Interface changes in an antibody Fv modelled against a Geobacillus YozE family protein

Target, the YozE family protein: MARSFYRYLLRFRHGCEEDPIVRFANGAYDDHSFPKGSADYEELSGYLEVHSDYLESMVLFDELWEQFLHEA

Starting Fv: VH: QVQLQQSGPGLVKPSQTLSLTCGISGDSVSNTDFEWNWLRQSPSRGLEWLGRTLYYDGWLNDYAVSMKSRITINPDTSRNQFSLQLNSVTPEDTAVYYCARHLLGSSLLLSDEKFVWGRGTLVTVSS VL: QSVLTQPPSASGTPGQRVTISCSGSSSNIGRFGVNWYQQVPGKPPKLLIYYNSKRPSGVSDRFSGSKSGTSASLAISGLQSEDEADYYCEALDSISVSWVFGGGTKLTVL

In silico complex, binder last:
């Protein structure tokens, strides 16, 4: 399967809703409009700036994005 | 009730491939609420996560970094099972191998079945 | 070497309270819930605590869990001889995207 940030994010759905990574992952999972096939930072960051209900901060997204790139 | 039944040989020669199978009753390997894991346990290294398979709009497989070059996990929906293959084994791969089901997210399941483990299979790597 | 650090052993007498620590990092215990398992010889691990402090049904309220920062703790009150077992902590790690474990603590009931 081609790499996508969404599929990377799905792995973090484990845990309690108090955890912002878990809330982000579950929020994206429930978001029918999420760009599920994307591996493009500008597309994802632009989307999330508008749809930030389930994302605590863009800093959290940037941290996960760096981990996603690092994981090859 | 979910149960995991492991099978496979308990003795493997060095440099060969270790192969194990985990059969599932009471759930489907394609259930999107869960991931399906292989783990192992040895006295020298304790519990180690080896990798996972899960289904969400296609199959996803993730492997521990230390194992990526040697490991394959395959789901089989027709037999409702998932398998482990570990290539090029050495005596350091001797361990009890477990399959397990782990709940994704904070799910509506309130039962003890959030984290279910198989009974374990001792695999000895020896000539 | 285990990713999470536990003391290799702990002990207590019947009726006492014992705690078992689990030390991790910001990428695991600092971000995700901690699970605790009890393992008796010859059996697979049994879930005692999930998501830091929650108990599955059927697990005695003598078992409790907590987390502070990058460390977690399992407490066993009213210690009983049946509590003699190995105890493991587990968490997801955001860097490796894998489940990581403590090295286990052998609890002896004196």
């Amino acid at each position: 399967m081609a790499r996508s940030f969404y599929r990377y994010l799905l792995r973090f759905r484990h845990g309690c809703e108090e955890d912002p990574i878990v809330r982000f992952a579950n929020g994206a999972y429930d978001d029918h409009s999420f760009p599920k096939g994307s591996a493009d930072y500008e597309e994802l960051s632009g989307y999330l700036e508008v749809h930030s209900d389930y994302l605590e901060s863009m800093v959290l997204f940037d941290e996960l994005w760096e981990q996603f790139l690092h994981e090859a | 009730q979910v149960q995991l039944q492991q099978s496979g040989p308990g003795l493997v020669k060095p440099s060969q491939t270790l192969s194990l199978t985990c059969g599932i009753s009471g759930d489907s390997v394609s259930n999107t609420d869960f991931e399906w894991n292989w783990l192992r346990q040895s006295p020298s290294r304790g519990l180690e996560w080896l990798g996972r398979t899960l289904y969400y709009d296609g199959w996803l497989n993730d492997y521990a970094v230390s194992m990526k070059s040697r490991i394959t996990i395959n789901p089989d929906t027709s037999r409702n099972q998932f398998s482990l293959q570990l290539n090029s084994v050495t005596p350091e791969d001797t361990a009890v191998y477990y399959c397990a089901r782990h709940l994704l997210g904070s799910s509506l399941l309130l039962s003890d079945e959030k984290f279910v483990w198989g009974r374990g299979t001792l695999v000895t790597v020896s000539s | 070497q285990s990713v999470l650090t536990q003391p290799p052993s702990a002990s207590g007498t019947p009726g006492q309270r014992v705690t078992i620590s689990c030390s991790g990092s910001s990428s695991n215990i600092g971000r995700f819930g901690v699970n605790w398992y009890q393992q008796v010889p010859g059996k697979p691990p049994k879930l005692l605590i999930y998501y830091n402090s929650k108990r599955p049904s059927g697990v005695s309220d003598r078992f409790s869990g907590s987390k502070s920062g990058t460390s977690a703790s399992l407490a066993i009150s009213g210690l009983q001889s049946e509590d003699e077992a190995d105890y493991y902590c587990e968490a997801l790690d955001s860097i490796s995207v894998s489940w990581v474990f403590g090295g286990g603590t052998k609890l002896t009931v004196l």

Heavy and light chain residues carry the prefixes H: and L:, and unprefixed residues belong to the target. Numbering runs sequentially along each chain, not by an antibody scheme. All structures were computed, and every effect on binding comes from a calculated interface score rather than an experiment.

The site combined a helical face (R7, Y8, L10, R11, F12), the following loop (R13 to D19), and other helical residues, including I21, Y29, E63 and Q67. At the start, CDR-H2 lay against R7, L10 and Y29, framework residue H:D62 formed a salt bridge with R11, and CDR-H3 met the loop. The light chain covered F12 and I21. Each step was built on, and compared with, the best design so far, the incumbent.

Step 1. The swaps were H:R52->W and H:G58->D. The arginine sat near the like-charged R11, and the glycine had no stable contact. The pair was predicted to impair binding and was dropped. The variant could not be placed reliably on the target, so it is unclear whether the bulky indole or the new acid outweighed any relief of charge repulsion.

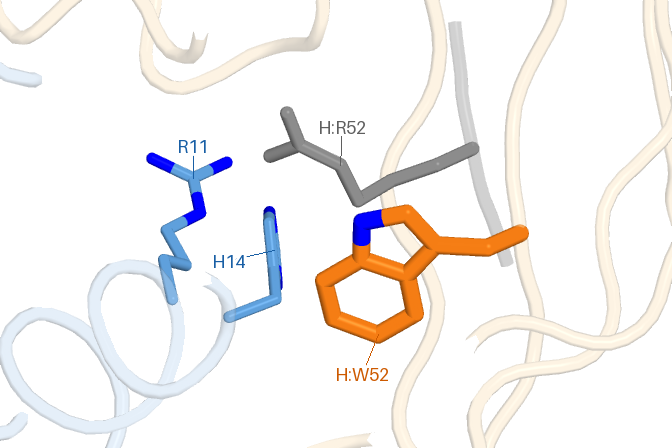
H:R52->W beside R11 and H14, with the old side chain in gray, the new one in orange and target residues in blue. These views use one predicted model apiece and draw its polar contacts as dashes; a bond that most other predictions lack is treated as absent in the text.

Step 2. H:L60->K replaced a leucine resting on R7, while L:S94->G removed a serine that lay against F12 and hydrogen-bonded to Q67. This variant was inferior by the score, and its binding mode was uncertain. Lysine may have been repelled by R7, and glycine would leave nothing to cover F12.

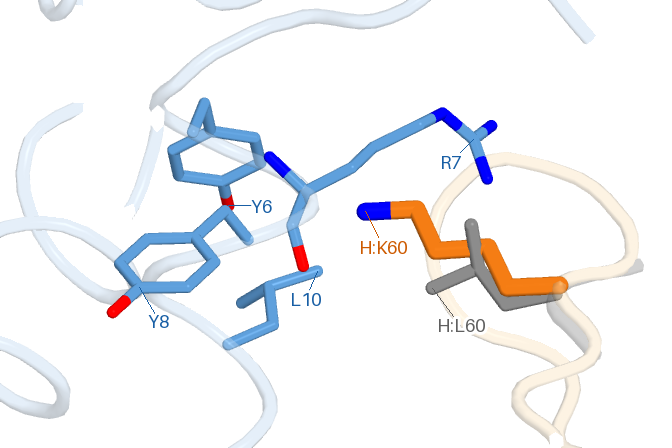
H:L60->K near Y6, R7, Y8 and L10, with the variant laid onto the earlier design's pose.

Step 3. H:E35->M was paired with L:R31->A. The glutamate only grazed H14, whereas the arginine leaned on I21 and formed a salt bridge with E63. The combination was computed to be unfavorable. No dependable structure emerged, but alanine is probably too short to replace either of the arginine's contacts.

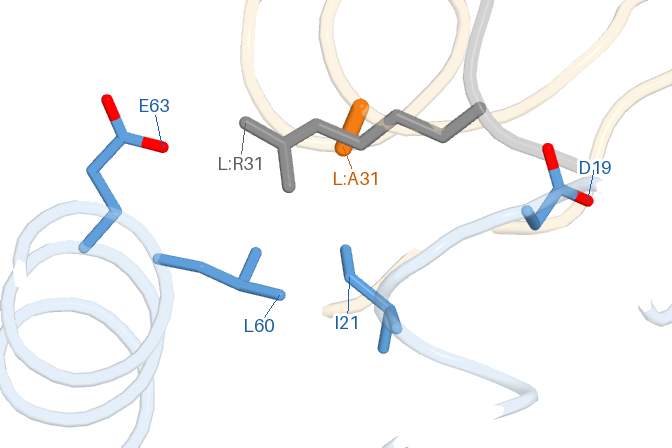
L:R31->A near the target's D19, I21, L60 and E63.

Step 4. Next came H:Y56->D and L:W99->T. The tyrosine lay against Y6, L10 and Y29, with a hydrogen bond to Y6, and the tryptophan rested on H14. Together the swaps were predicted to destabilize the complex. The geometry was unresolved, though trading two aromatics for small polar residues plausibly cost buried surface.

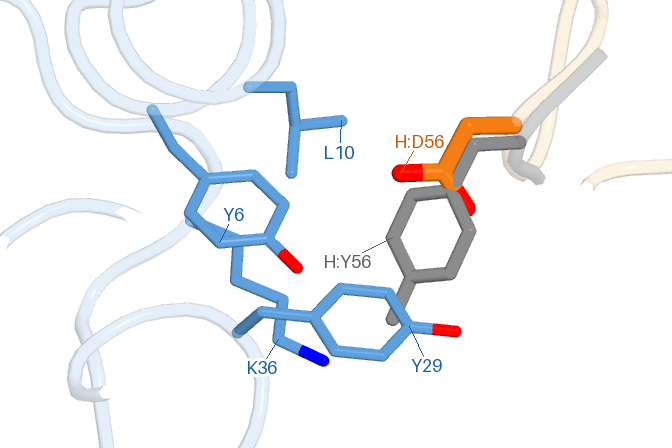
H:Y56->D among Y6, L10, Y29 and K36.

Step 5. H:D57->R changed a residue whose backbone hydrogen-bonded to R7, and H:L104->Y enlarged one that pressed on H14. Binding was predicted to weaken, leaving the starting design as the incumbent. With no trustworthy pose, added positive charge near R7 and crowding at H14 are only candidate explanations.

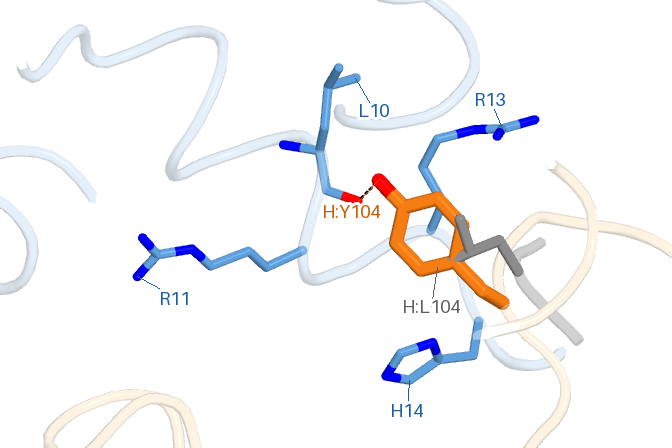
H:L104->Y beside L10, R11, R13 and H14.

Step 6. H:L104->G removed the leucine on H14, and L:R31->H replaced the arginine spanning I21 and E63. The result was superior by the score and became the incumbent. The glycine just brushed R13, H14 and G15, and the histidine kept the I21 contact without the salt bridge. The backbone of H:T32 gained a hydrogen bond to H14, while H:Y56 lost Y6 and H:D57 lost R7. Removing the leucine may have let the target loop settle differently, but neither swap was tested alone.

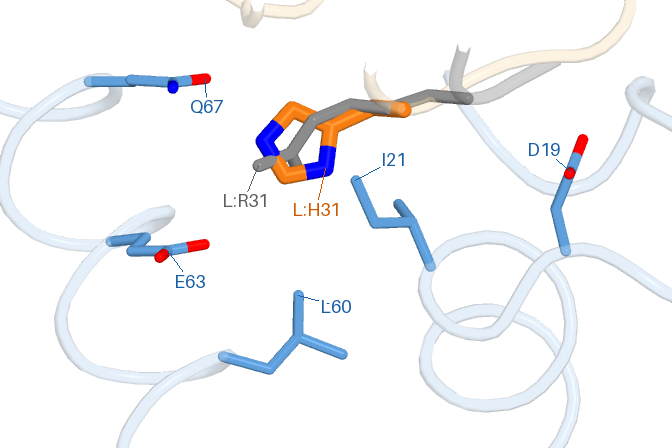
L:R31->H near the target's D19, I21, L60, E63 and Q67.

Step 7. The swaps were H:L54->F, at a leucine that hardly reached H14, and L:V97->I, at a valine nestled among Y8, R11, F12 and E71. This was computed to be unfavorable, and both were set aside. Each added only modest hydrophobic bulk, and the model was too uncertain to explain the loss.

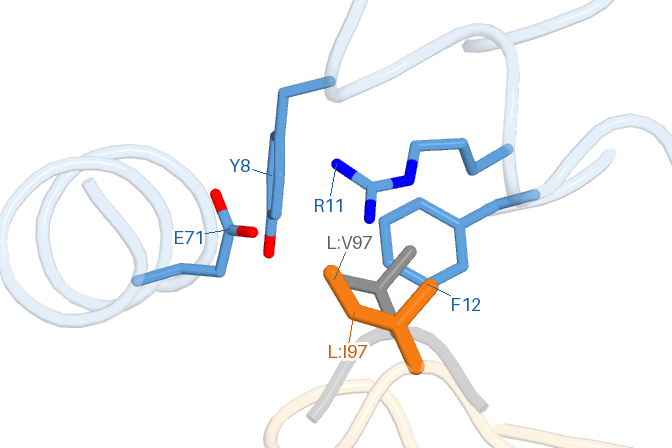
L:V97->I among Y8, R11, F12 and E71.

Step 8. H:F34->L, H:Y56->D and L:G33->A went in together. The phenylalanine skimmed H14, and the glycine's backbone hydrogen-bonded to D19. The tyrosine now lay against L10, R13 and H14, hydrogen-bonding to the last two. The trio was predicted to impair binding severely and gave no reliable pose. Losing the well-connected tyrosine, as in step 4, is the likeliest cause.

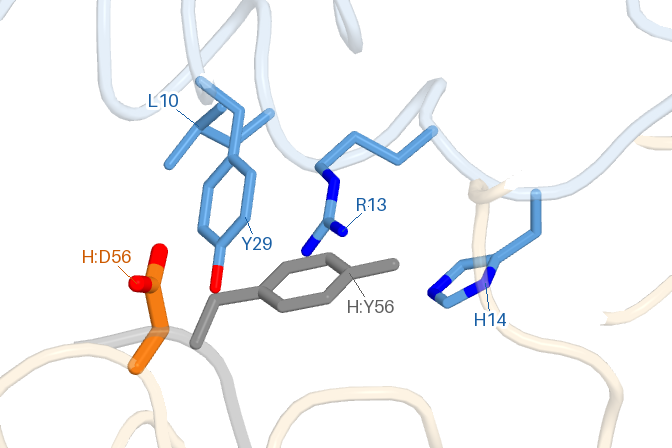
H:Y56->D beside L10, R13, H14 and Y29.

Step 9. H:G58->S gave a side chain to a position with no lasting contact, and L:G33->A did the same where the backbone bonded to D19. The pair was predicted to stabilize the complex and was kept. The serine hydrogen-bonded to R7, and the alanine's methyl met C16 while the D19 bond survived, although H:T32 lost its bond to H14. Both small additions seem to have filled free space.

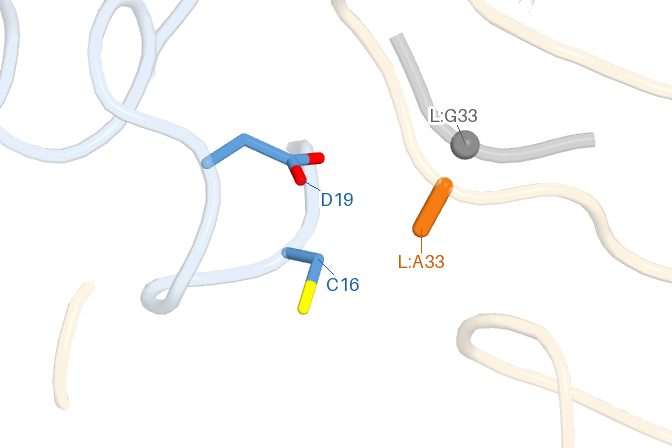
L:G33->A next to C16 and D19.

Step 10. This step combined H:D33->Y, H:R52->H and H:Y56->F. The aspartate's backbone bonded to H14, the arginine now hydrogen-bonded to the backbone of R11, and the tyrosine sat on L10 and Y29. The variant was far inferior by the score and could not be positioned with confidence. Histidine may have been too short to reach R11, but the lost acid or the tyrosine's missing hydroxyl could also have mattered.

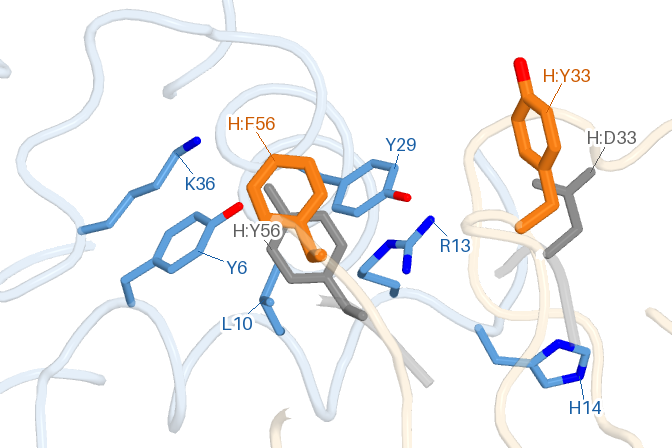
H:Y56->F and H:D33->Y with Y6, L10, R13, H14, Y29 and K36.

Step 11. H:D33->G was joined by two reversions, H:G104->L and L:A33->G. The aspartate had its backbone bond to H14, the glycine lightly met R13 to G15, and the alanine engaged C16 and D19. These swaps were predicted to weaken binding and were discarded. The leucine regained H14 through packing and a backbone hydrogen bond, but H:G33 held no stable contact and L:G33 only grazed D19. Three other hydrogen bonds vanished: H:T32 to R13, H:S58 to R7 and L:H31 to E63. The scattered losses apparently outweighed the local gain.

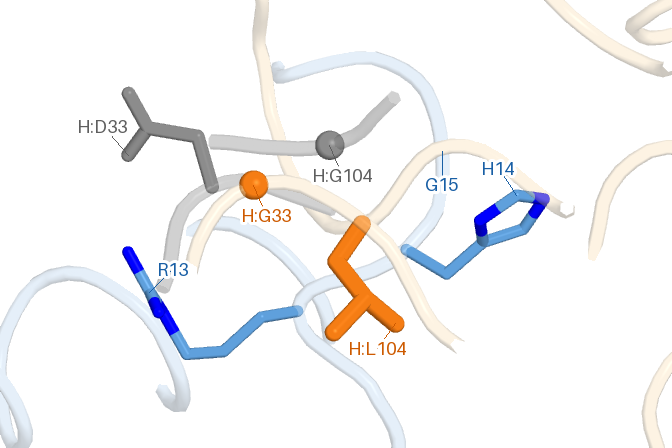
H:G104->L and H:D33->G along R13, H14 and G15.

Step 12. H:L54->F and L:V97->I returned, this time with L:S94->V. The leucine was marginal at H14, and the valine lay on Y8, R11 and F12. The serine touched F12 and hydrogen-bonded to Q67 and, through its backbone, to Y8. The set was predicted to improve binding and became the incumbent. H:F54 lay against R11 and H14, L:I97 added E71, and L:V94 exchanged the hydrogen bonds for packing on F12 and I21, while L:I95 left Q67. Better nonpolar coverage is a plausible reason. L:V94 cannot take sole credit for the contrast with step 7, since the step 9 swaps were now present too.

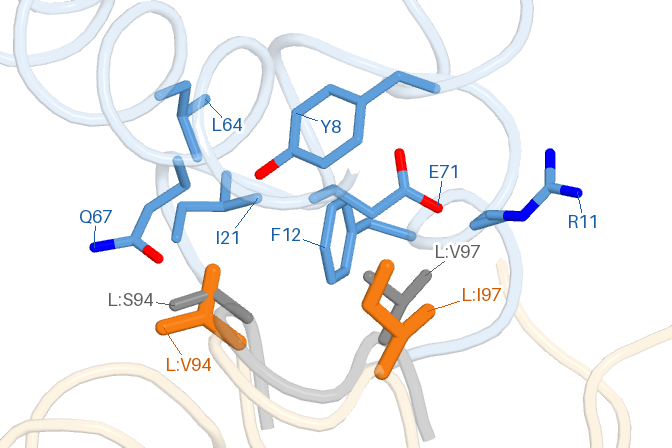
L:V97->I and L:S94->V against Y8, R11, F12, I21, L64, Q67 and E71.

Step 13. The swaps were H:E35->L, H:Y56->W and H:L60->Q. The glutamate rested on H14, the tyrosine covered L10 and Y29 and hydrogen-bonded to R7, and the leucine only skirted R7. The complex was predicted to be greatly destabilized, and no credible pose was found. Tryptophan may not have fitted the tyrosine's niche, and leucine could not offer H14 a polar partner.

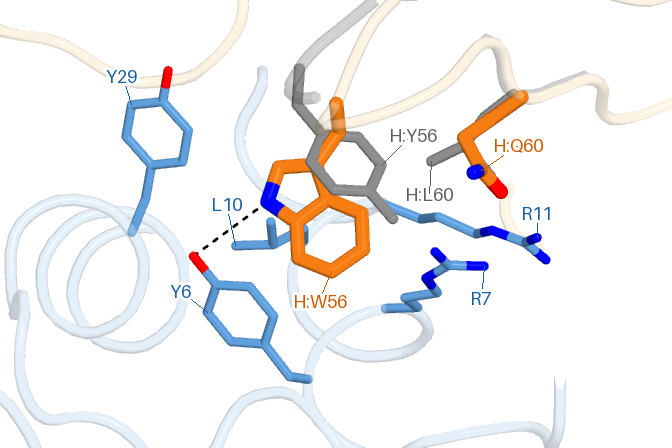
H:Y56->W and H:L60->Q near Y6, R7, L10, R11 and Y29.

Step 14. H:F34->L and H:L60->I altered two residues in faint contact with H14 and R7, respectively. The pair was computed to be favorable and was carried forward. H:L34 remained peripheral, but H:I60 lay against both R7 and R11. Its branched shape probably suited the nonpolar stems of those arginines, although an indirect contribution from H:L34 cannot be excluded.

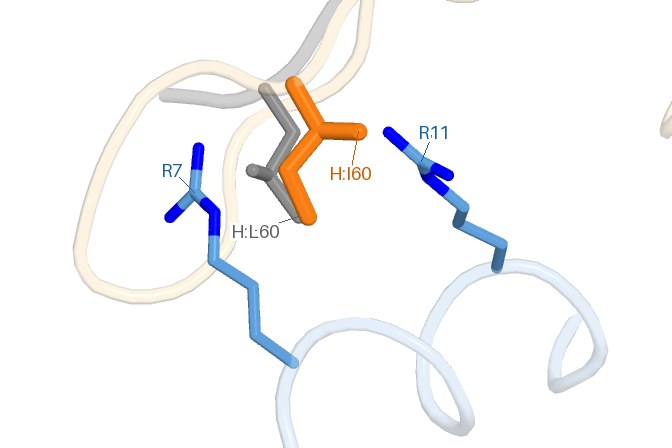
H:L60->I beside R7 and R11.

Step 15. H:W59->F shrank a residue at the fringe of R7, and L:H31->A removed a ring that sat on I21 and hydrogen-bonded to E63. Predicted binding was much weaker. H:F59 made no consistent contact, and L:A31 scarcely reached D19 and I21. L:F32 also lost I21, and H:E35 lost a hydrogen bond to H14. New contacts from L:K54 to E18 (a salt bridge) and from L:L92 to F12 evidently did not compensate.

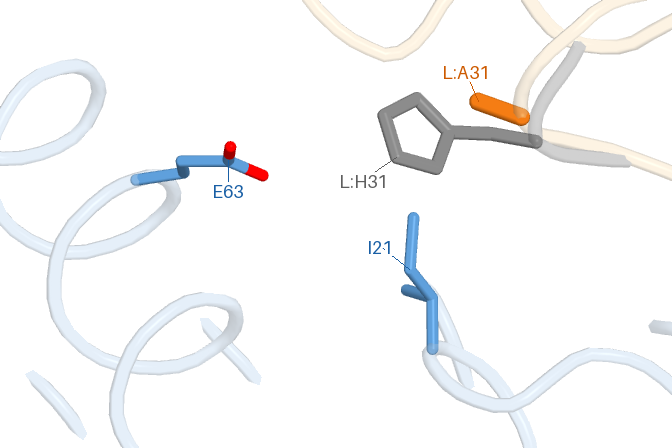
L:H31->A near I21 and E63.

Step 16. H:Y56->D and L:H31->A took one ring off L10 and Y29 and another off I21 and E63. The outcome was computed to be strongly unfavorable. The aspartate touched Y29 and formed a salt bridge with R13 but left L10, and the alanine only brushed I21. L:F32 lost V22, L:A33 lost its D19 bond, and L:Y51 traded its G15 bond for contacts with E18 and D19. One new ion pair seems a poor exchange for two fitted rings.

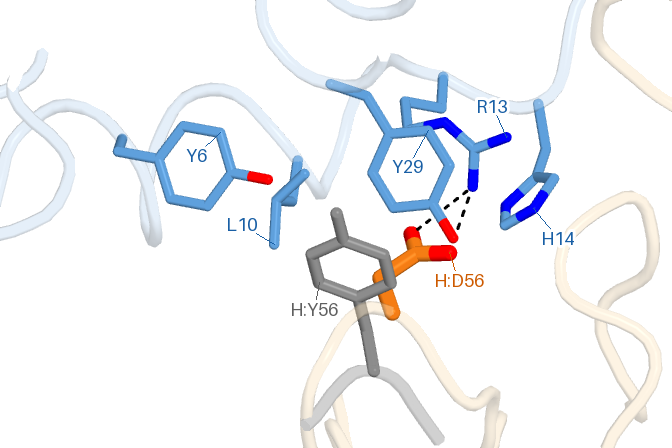
H:Y56->D with Y6, L10, R13, H14 and Y29.

Step 17. L:H31->A again removed the histidine on I21 and E63, alongside L:S96->T at a position with no regular contact. The variant was far inferior by the score, so the incumbent stayed. The threonine remained uninvolved, the alanine made only glancing contact with D19 and I21, and L:Y51 shifted from G15 toward E18 and D19. With so quiet a partner swap, this was the clearest hint that the histidine mattered.

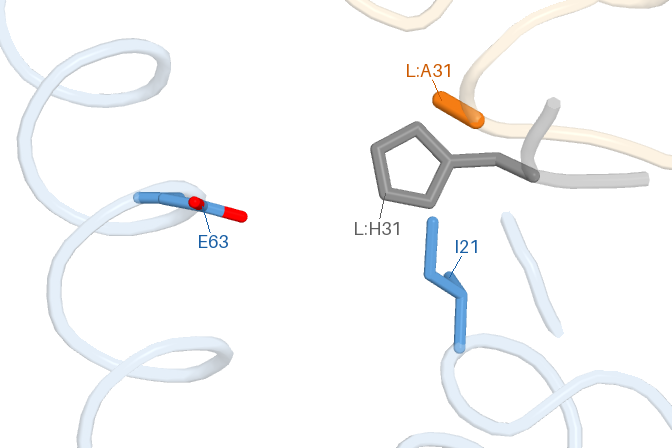
L:H31->A beside I21 and E63.

The best design overall came from step 14: VH: QVQLQQSGPGLVKPSQTLSLTCGISGDSVSNTDLEWNWLRQSPSRGLEWLGRTFYYDSWINDYAVSMKSRITINPDTSRNQFSLQLNSVTPEDTAVYYCARHLGGSSLLLSDEKFVWGRGTLVTVSS VL: QSVLTQPPSASGTPGQRVTISCSGSSSNIGHFAVNWYQQVPGKPPKLLIYYNSKRPSGVSDRFSGSKSGTSASLAISGLQSEDEADYYCEALDVISISWVFGGGTKLTVL

It carried H:F34->L, H:L54->F, H:G58->S, H:L60->I, H:L104->G, L:R31->H, L:G33->A, L:S94->V and L:V97->I. It was far superior to the start by the score, and its interface was modelled with confidence.

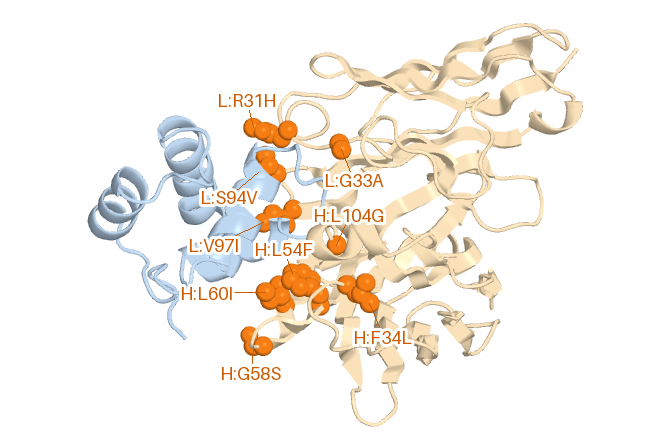
The whole final complex, with the target in pale blue, the binder in pale orange and side chains that differ from the start as orange spheres.

The predictions favor nonpolar cover over Y8, F12, I21 and V22, supplied by L:F32, L:V94 and L:I97. Beside them, L:H31 could both lie on I21 and hydrogen-bond to E63. On the heavy chain, they favor tyrosine at H:56 over L10 and Y29, an aromatic at H:54 against R11 and H14, and a branched hydrophobe at H:60 along R7 and R11.

The polar partners in the favored model were H:D62 and H:D33 for the charges of R11 and R13, H:E35 for H14, H:S58 for R7, and H:R52 for the R11 backbone. Near the target loop, small residues at H:104 and L:33 were preferred, with L:Y51 resting on G15 and C16.

The predictions argue against alanine at L:31, replacing the tyrosine at H:56, and probably adding positive charge near R7. Since every swap was made in combination, these preferences are inferences, firmest for L:31 and H:56, where the pattern recurred.